Side-chain swaps in a nanobody directed at a protein adenylyltransferase

The surface that the nanobody covered on its target, a protein adenylyltransferase, ran from a helix across a neighbouring strand and the adjoining loops. It offered a hydrophobic patch bordered largely by acidic side chains. All structures and binding effects described here were computed predictions, and none was measured.

Target sequence: MSTKESIIDKLRGELPYLKQKFKIKKIGLFGSYIRGEQRDESDVDIFMEFEKPIGLEFMDLIDYLENLLEKKVDILTPEGINSIRIEQIARNIERSIVYV

Starting nanobody: EVQLVESGGGVVQPGRSLRLSCAASGFTLSHFFMHWVRQAPGKGLEWIGNISRRGFLLYNPSLKSLVTISRDDSTNTLYLQMNSLRAEDTAIYYCARVGPSGGDDDDDGGRYWGKGTLVTVSS

Predicted structure:
Amino acid sequence: MSTKESIIDKLRGELPYLKQKFKIKKIGLFGSYIRGEQRDESDVDIFMEFEKPIGLEFMDLIDYLENLLEKKVDILTPEGINSIRIEQIARNIERSIVYV
Amino acid sequence: EVQLVESGGGVVQPGRSLRLSCAASGFTLSHFFMHWVRQAPGKGLEWIGNISRRGFLLYNPSLKSLVTISRDDSTNTLYLQMNSLRAEDTAIYYCARVGPSGGDDDDDGGRYWGKGTLVTVSS
């Protein structure tokens, strides 16, 4: 069973590699894992900010994270937050991010 | 059987807009990250952007102002809207599913690419 703490621990363990390989500036969690409402099939909702524009390597990043966490992930960026049409949802997500 | 079929390509004049479609079968689009990628003649692959499982969008910054990705779950179809097309936008456009390994039902999984649809921007 995966908990918020177990997900955070795995991400922290790999943080130097993630920053070096994928040029990640910030990484955090939000969604059901932060609220303690996750189920075994729940996606892990990850917020990411990159140092540089990302390209095809984004496809590799998704595979890497899902192998690491053994869960489906969903990835939100600052650009993605700005594209959320319902402002309140976007603000609620931003407030809920627990950074690694 | 997982299939991705792109359509909507063709010859279009510079400055015009074009909407490409990617019809998916054998899986539900919203269960995967879906990507648009293109390849211009004699060039490598260029990532255009993606839509996440929950609908979060991310674009290649150099193309962000020219493209919009959307998804229609009722028809299981992914879209790429392109505006203000230029000669350098001539390319084969592909949609792709990236198959995660993390304990889901995509054990046939891997990455799936469509056959592509050719867009030619020419006078």

Residues are numbered sequentially along each chain, not by an antibody scheme. At the outset, the binder's framework covered target Leu56, and CDR1 lay against target Phe58, Met59 and Ile62. CDR2 followed the strand around target Asp74, while CDR3 reached the helix at target Asp60, Asp63 and Glu66. Each step began from the best design so far, and its swaps were kept only if they improved on it.

1. The combined N50D, S52Y and F56V change was predicted to hurt binding severely. In the binder, Asn50 had rested against target Phe58, Ser52 had hydrogen-bonded to target Asp74, and Phe56 had covered target Phe30, Asp74 and Leu76. The variant could not be placed reliably. Crowding by the tyrosine was plausible, but no single swap could be blamed.

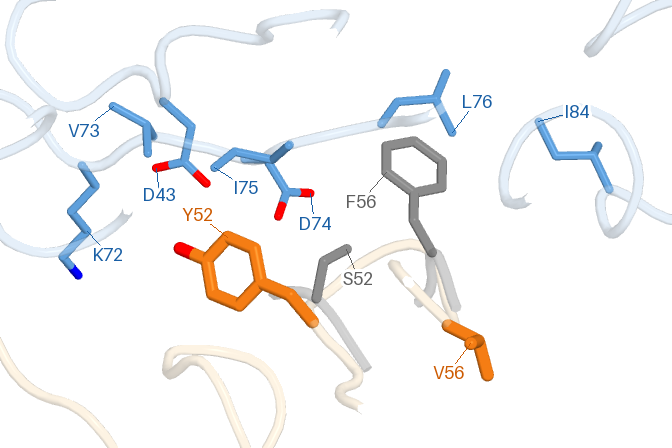
F56V and S52Y laid onto the earlier pose near target Asp74, Ile75 and Leu76, with old side chains gray, new ones orange and target residues blue. Throughout, dashed lines are the polar contacts of just the one model drawn; a bond that most other predictions lack is treated as absent in the text.

2. The Y59R variant performed worse in prediction than the best design so far. Binder Tyr59 in CDR2 had only grazed target Glu79, whereas arginine lay against it and formed a salt bridge and a backbone hydrogen bond. However, binder Leu58 and Lys64 lost their packing against Glu79, as did binder Arg53 against target Lys72, which may have outweighed the gain in this setting.

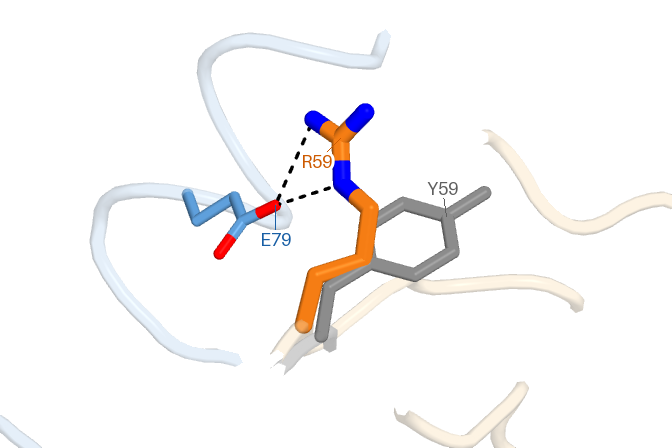
Y59R beside target Glu79.

3. Making S52G was expected to leave the best design so far the better binder. Glycine removed the CDR2 hydroxyl that had bonded to target Asp74, and no dependable binding mode emerged. The missing bond or a more flexible loop could have been responsible.

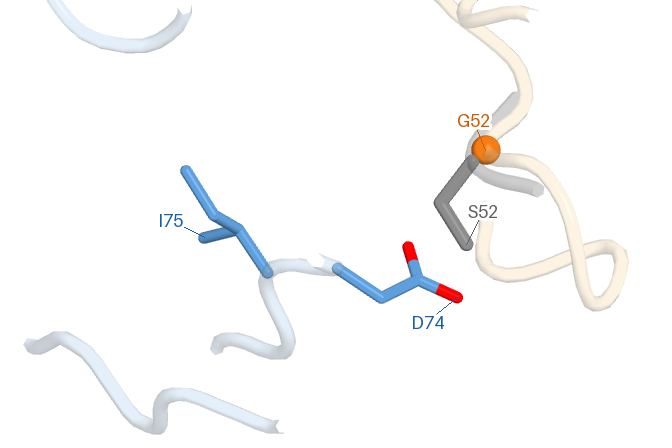
S52G beside target Asp74 and Ile75.

4. Predicted binding deteriorated after R53Y. Binder Arg53 in CDR2 had formed a salt bridge with target Glu66 and hydrogen bonds along the strand at target Val73 and Asp74. Tyrosine hydrogen-bonded to Glu66 but merely lay against the strand. A new backbone hydrogen bond between binder His31 and target Lys72 apparently did not make up for the lost charge pairing and strand bonds.

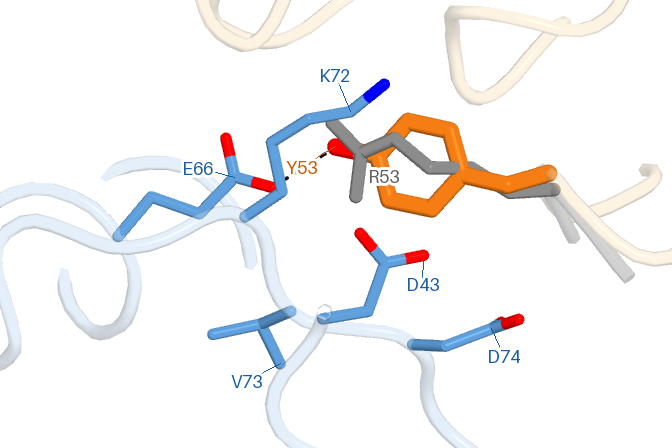
R53Y among target Glu66, Lys72, Val73 and Asp74.

5. The R111F change seemed to do little to computed binding and was not kept. Phenylalanine at this CDR3 position gave up salt bridges with target Asp60 and Asp63 and a hydrogen bond to the backbone of target Met59, but still leaned on the methionine. Although other contacts also shifted, this suggested that a nonpolar side chain could do without the charge pairs.

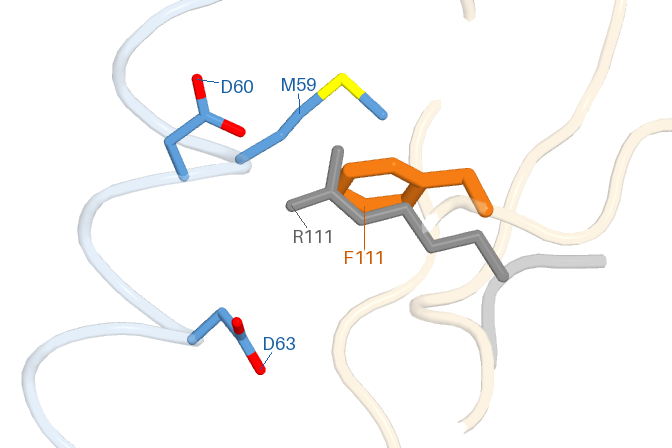
R111F beside target Met59, Asp60 and Asp63.

6. Against the target, the L57N variant was predicted to perform far worse than the best design so far. Binder Leu57 in CDR2 had made only glancing contact with target Glu79, Gly80 and Ser83, and the variant's placement was uncertain. The contacts did not explain so large a loss.

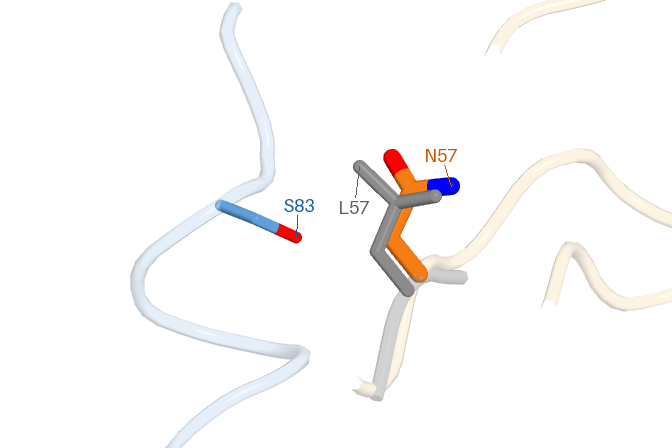
L57N near target Ser83.

7. With F33Y, A96R and G102P made together, the best design so far remained the better predicted binder. In CDR1, Tyr33 hydrogen-bonded to the backbone of target Ile75 but lost the phenylalanine's contact with target Val73. In CDR3, Arg96 and Pro102 settled against target Met59 and Asn67, respectively. Meanwhile, binder Arg54 lost its backbone bond to target Asp74, and binder Pro100 and Trp113 parted from target Glu66 and Met59. The cost could not be assigned to one swap.

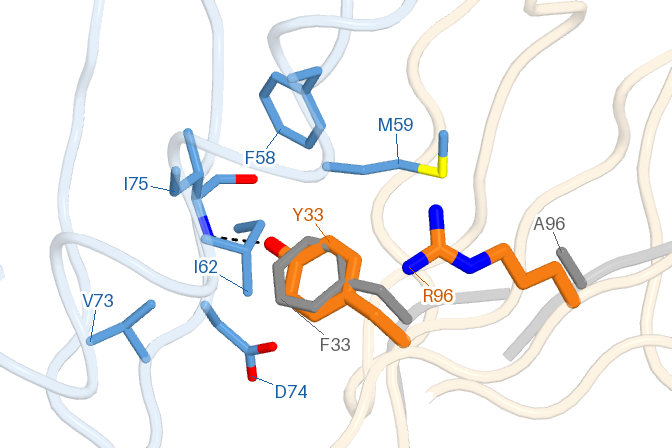
F33Y and A96R with target Phe58, Met59, Ile62 and Ile75.

8. Modelled binding remained comparable after L58E, S101G and R111V, so none was retained. Binder Glu58 gained hydrogen bonds to target Thr77, Gly101 brushed target Lys72, and Val111 kept contact with target Met59 without the arginine's salt bridges. Binder Phe33 and Asn50 drew away from target Phe58, so gains and losses may have cancelled.

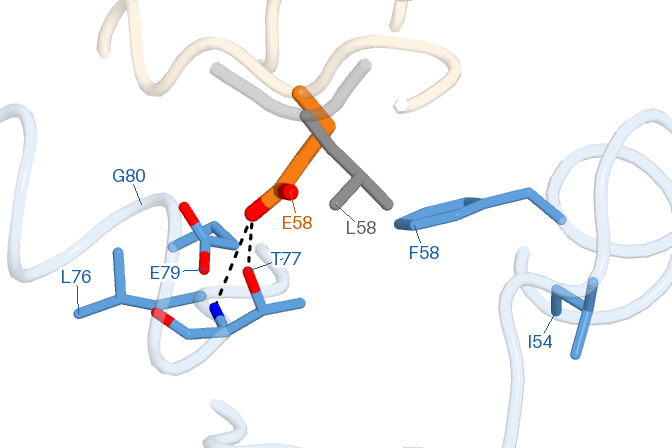
L58E beside target Phe58, Thr77 and Glu79.

9. The Y59K change appeared to hurt predicted binding greatly. The tyrosine had scarcely met target Glu79, and the lysine variant yielded no trustworthy complex. As in step 2, a positive charge near that glutamate was not sufficient, though the contacts left the size of this loss unexplained.

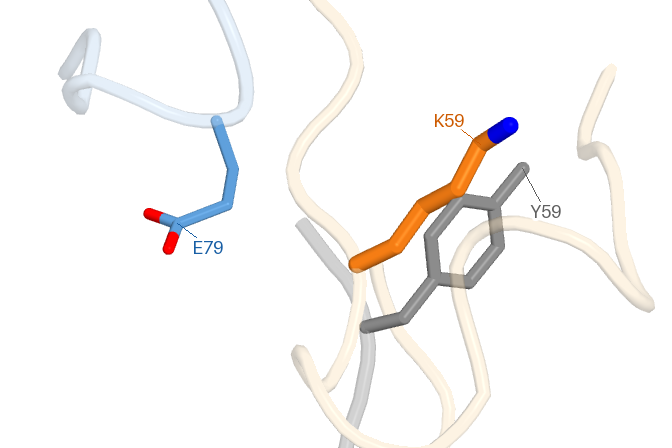
Y59K beside target Glu79.

10. The S52H variant performed far worse in the calculations than the best design so far. A bulky ring replaced the serine that had bonded to target Asp74, and the binder's position became uncertain. Taken with the glycine result, this suggested a site suited to a small hydrogen-bond donor.

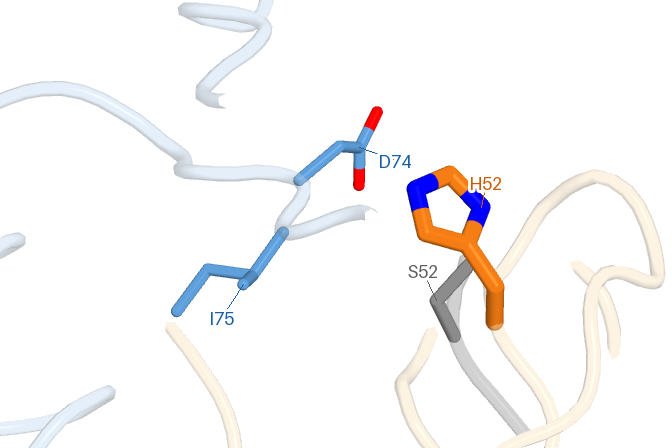
S52H beside target Asp74 and Ile75.

11. Once S101R was made, the best design so far was predicted to be outperformed, and the swap was carried forward. Binder Ser101 in CDR3 had lacked a consistent partner, and arginine only skimmed target Asn67. Direct contacts did not account for the gain, although longer-range attraction to the acidic helix might have contributed.

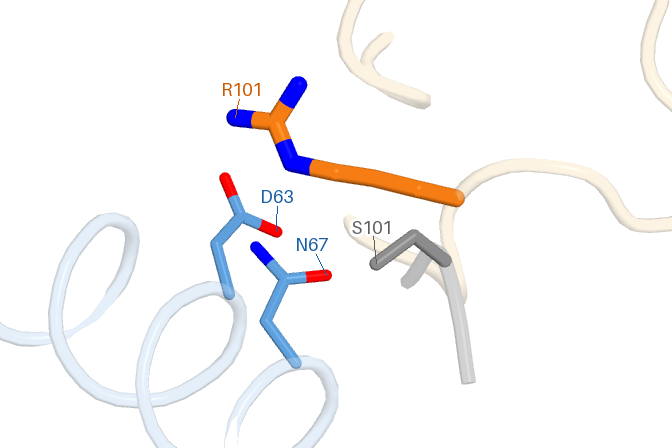
S101R near target Asp63 and Asn67.

12. Computed binding deteriorated after R111N. Asparagine hydrogen-bonded to target Asp63 but lost both the salt bridges and the contact with target Met59. Since the phenylalanine and valine variants had kept that contact and held level, packing against the methionine was probably what this position most needed.

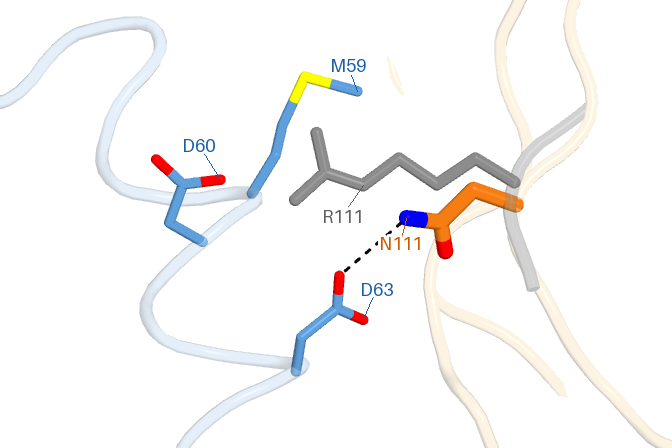
R111N beside target Met59, Asp60 and Asp63.

13. The joint H35W, S52N and L58Y change seemed to hurt modelled binding. Binder Trp35 in CDR1 added contact with target Phe58, and binder Tyr58 reached target Phe50. Binder Asn52 bonded to the backbone of target Ile75 in place of the serine's bond to target Asp74. That exchange fitted the earlier losses at position 52, but the bulky tryptophan could also have been at fault.

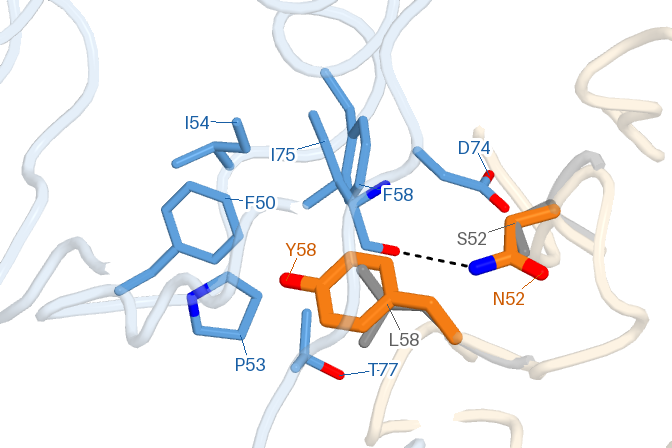
L58Y and S52N with target Phe50, Phe58, Asp74 and Ile75.

14. The F33L variant was predicted to perform far worse than the best design so far. Binder Phe33 had spanned the target's helix and strand, meeting Phe58 and Ile62 on one side and Val73 to Ile75 on the other. The leucine variant had no reliable placement, suggesting that a smaller, branched hydrophobe could not replace the flat ring.

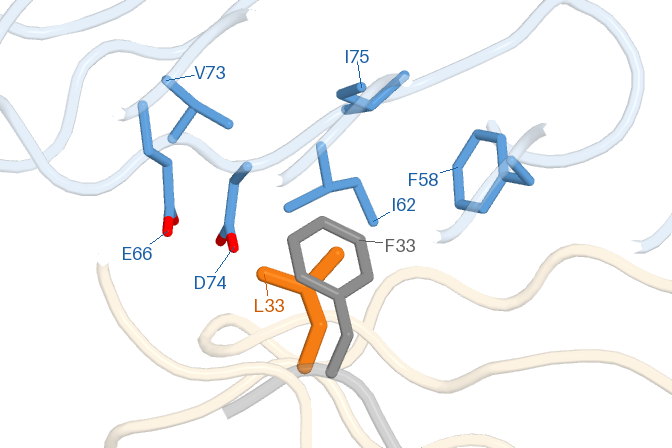
F33L among target Phe58, Ile62, Val73 and Ile75.

15. Introducing F33E was expected to leave the best design so far much the better binder. Again the complex could not be modelled with confidence. Glutamate would have removed the ring and put a negative charge in a largely nonpolar site beside target Asp74, probably an unfavourable setting.

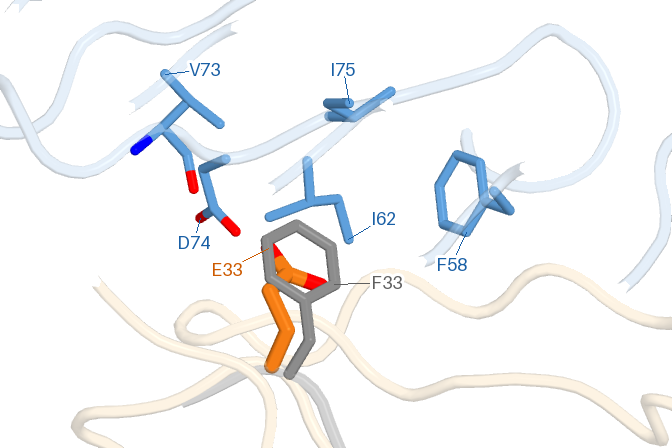
F33E among target Phe58, Ile62, Asp74 and Ile75.

16. Predicted binding improved after L58Y alone, and the swap was kept. Tyrosine preserved the CDR2 leucine's contacts with target Phe58, Thr77 and Glu79 and extended to target Phe50. Binder Leu45 also met target Leu56, while binder Asn50 left target Phe58. Broader aromatic packing was the likely benefit, implying that the loss in step 13 involved one or both accompanying swaps.

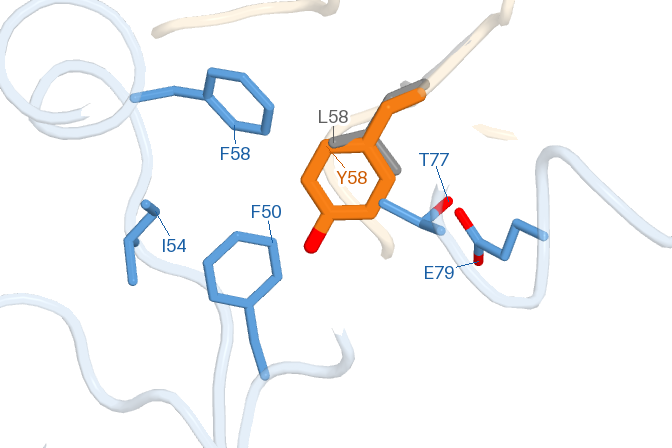
L58Y beside target Phe50, Phe58, Thr77 and Glu79.

17. The combined F56Y, Y59R and P100R change was predicted to help greatly, and all three swaps were kept. Binder Tyr56 held on to target Leu76 but not Phe30 or Asp74, and binder Arg59 again paired with target Glu79. In CDR3, where proline had met only target Glu66, Arg100 added a backbone hydrogen bond to it and stretched along target Glu70, Lys71 and Lys72. This wider reach was a plausible source of the gain, but neither P100R nor F56Y was tested alone, and Y59R alone had been unfavourable in an earlier design.

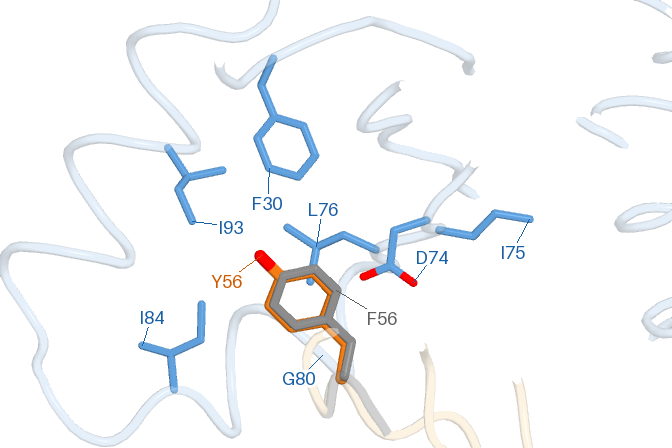
F56Y among target Phe30, Asp74 and Leu76.

The best design overall carried F56Y, L58Y, Y59R, P100R and S101R. Its interface was modelled confidently, and it was predicted to bind far better than the starting nanobody.

Final nanobody: EVQLVESGGGVVQPGRSLRLSCAASGFTLSHFFMHWVRQAPGKGLEWIGNISRRGYLYRNPSLKSLVTISRDDSTNTLYLQMNSLRAEDTAIYYCARVGRRGGDDDDDGGRYWGKGTLVTVSS

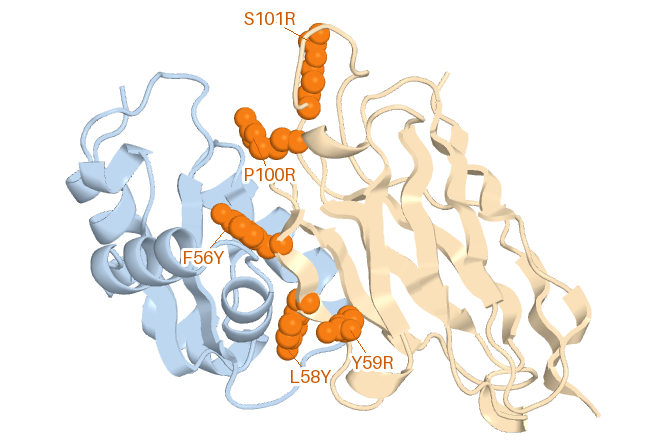
The whole final complex, with the target pale blue, the binder pale orange and side chains that differ from the start as orange spheres.

The predictions favoured a binder with phenylalanine at position 33 between the target's helix and strand, serine at 52 bonding to target Asp74, and arginine at 53 pairing with target Glu66. They also favoured tyrosine at 58 reaching target Phe50, and a side chain at 111 able to lie against target Met59. Arginine helped at 101, whereas arginines at 59 and 100 were supported only as a set with tyrosine at 56. The swaps to avoid, on this evidence, were leucine or glutamate at 33, glycine or bulky rings at 52, tyrosine at 53, asparagine at 57 or 111, and a basic residue introduced alone at 59.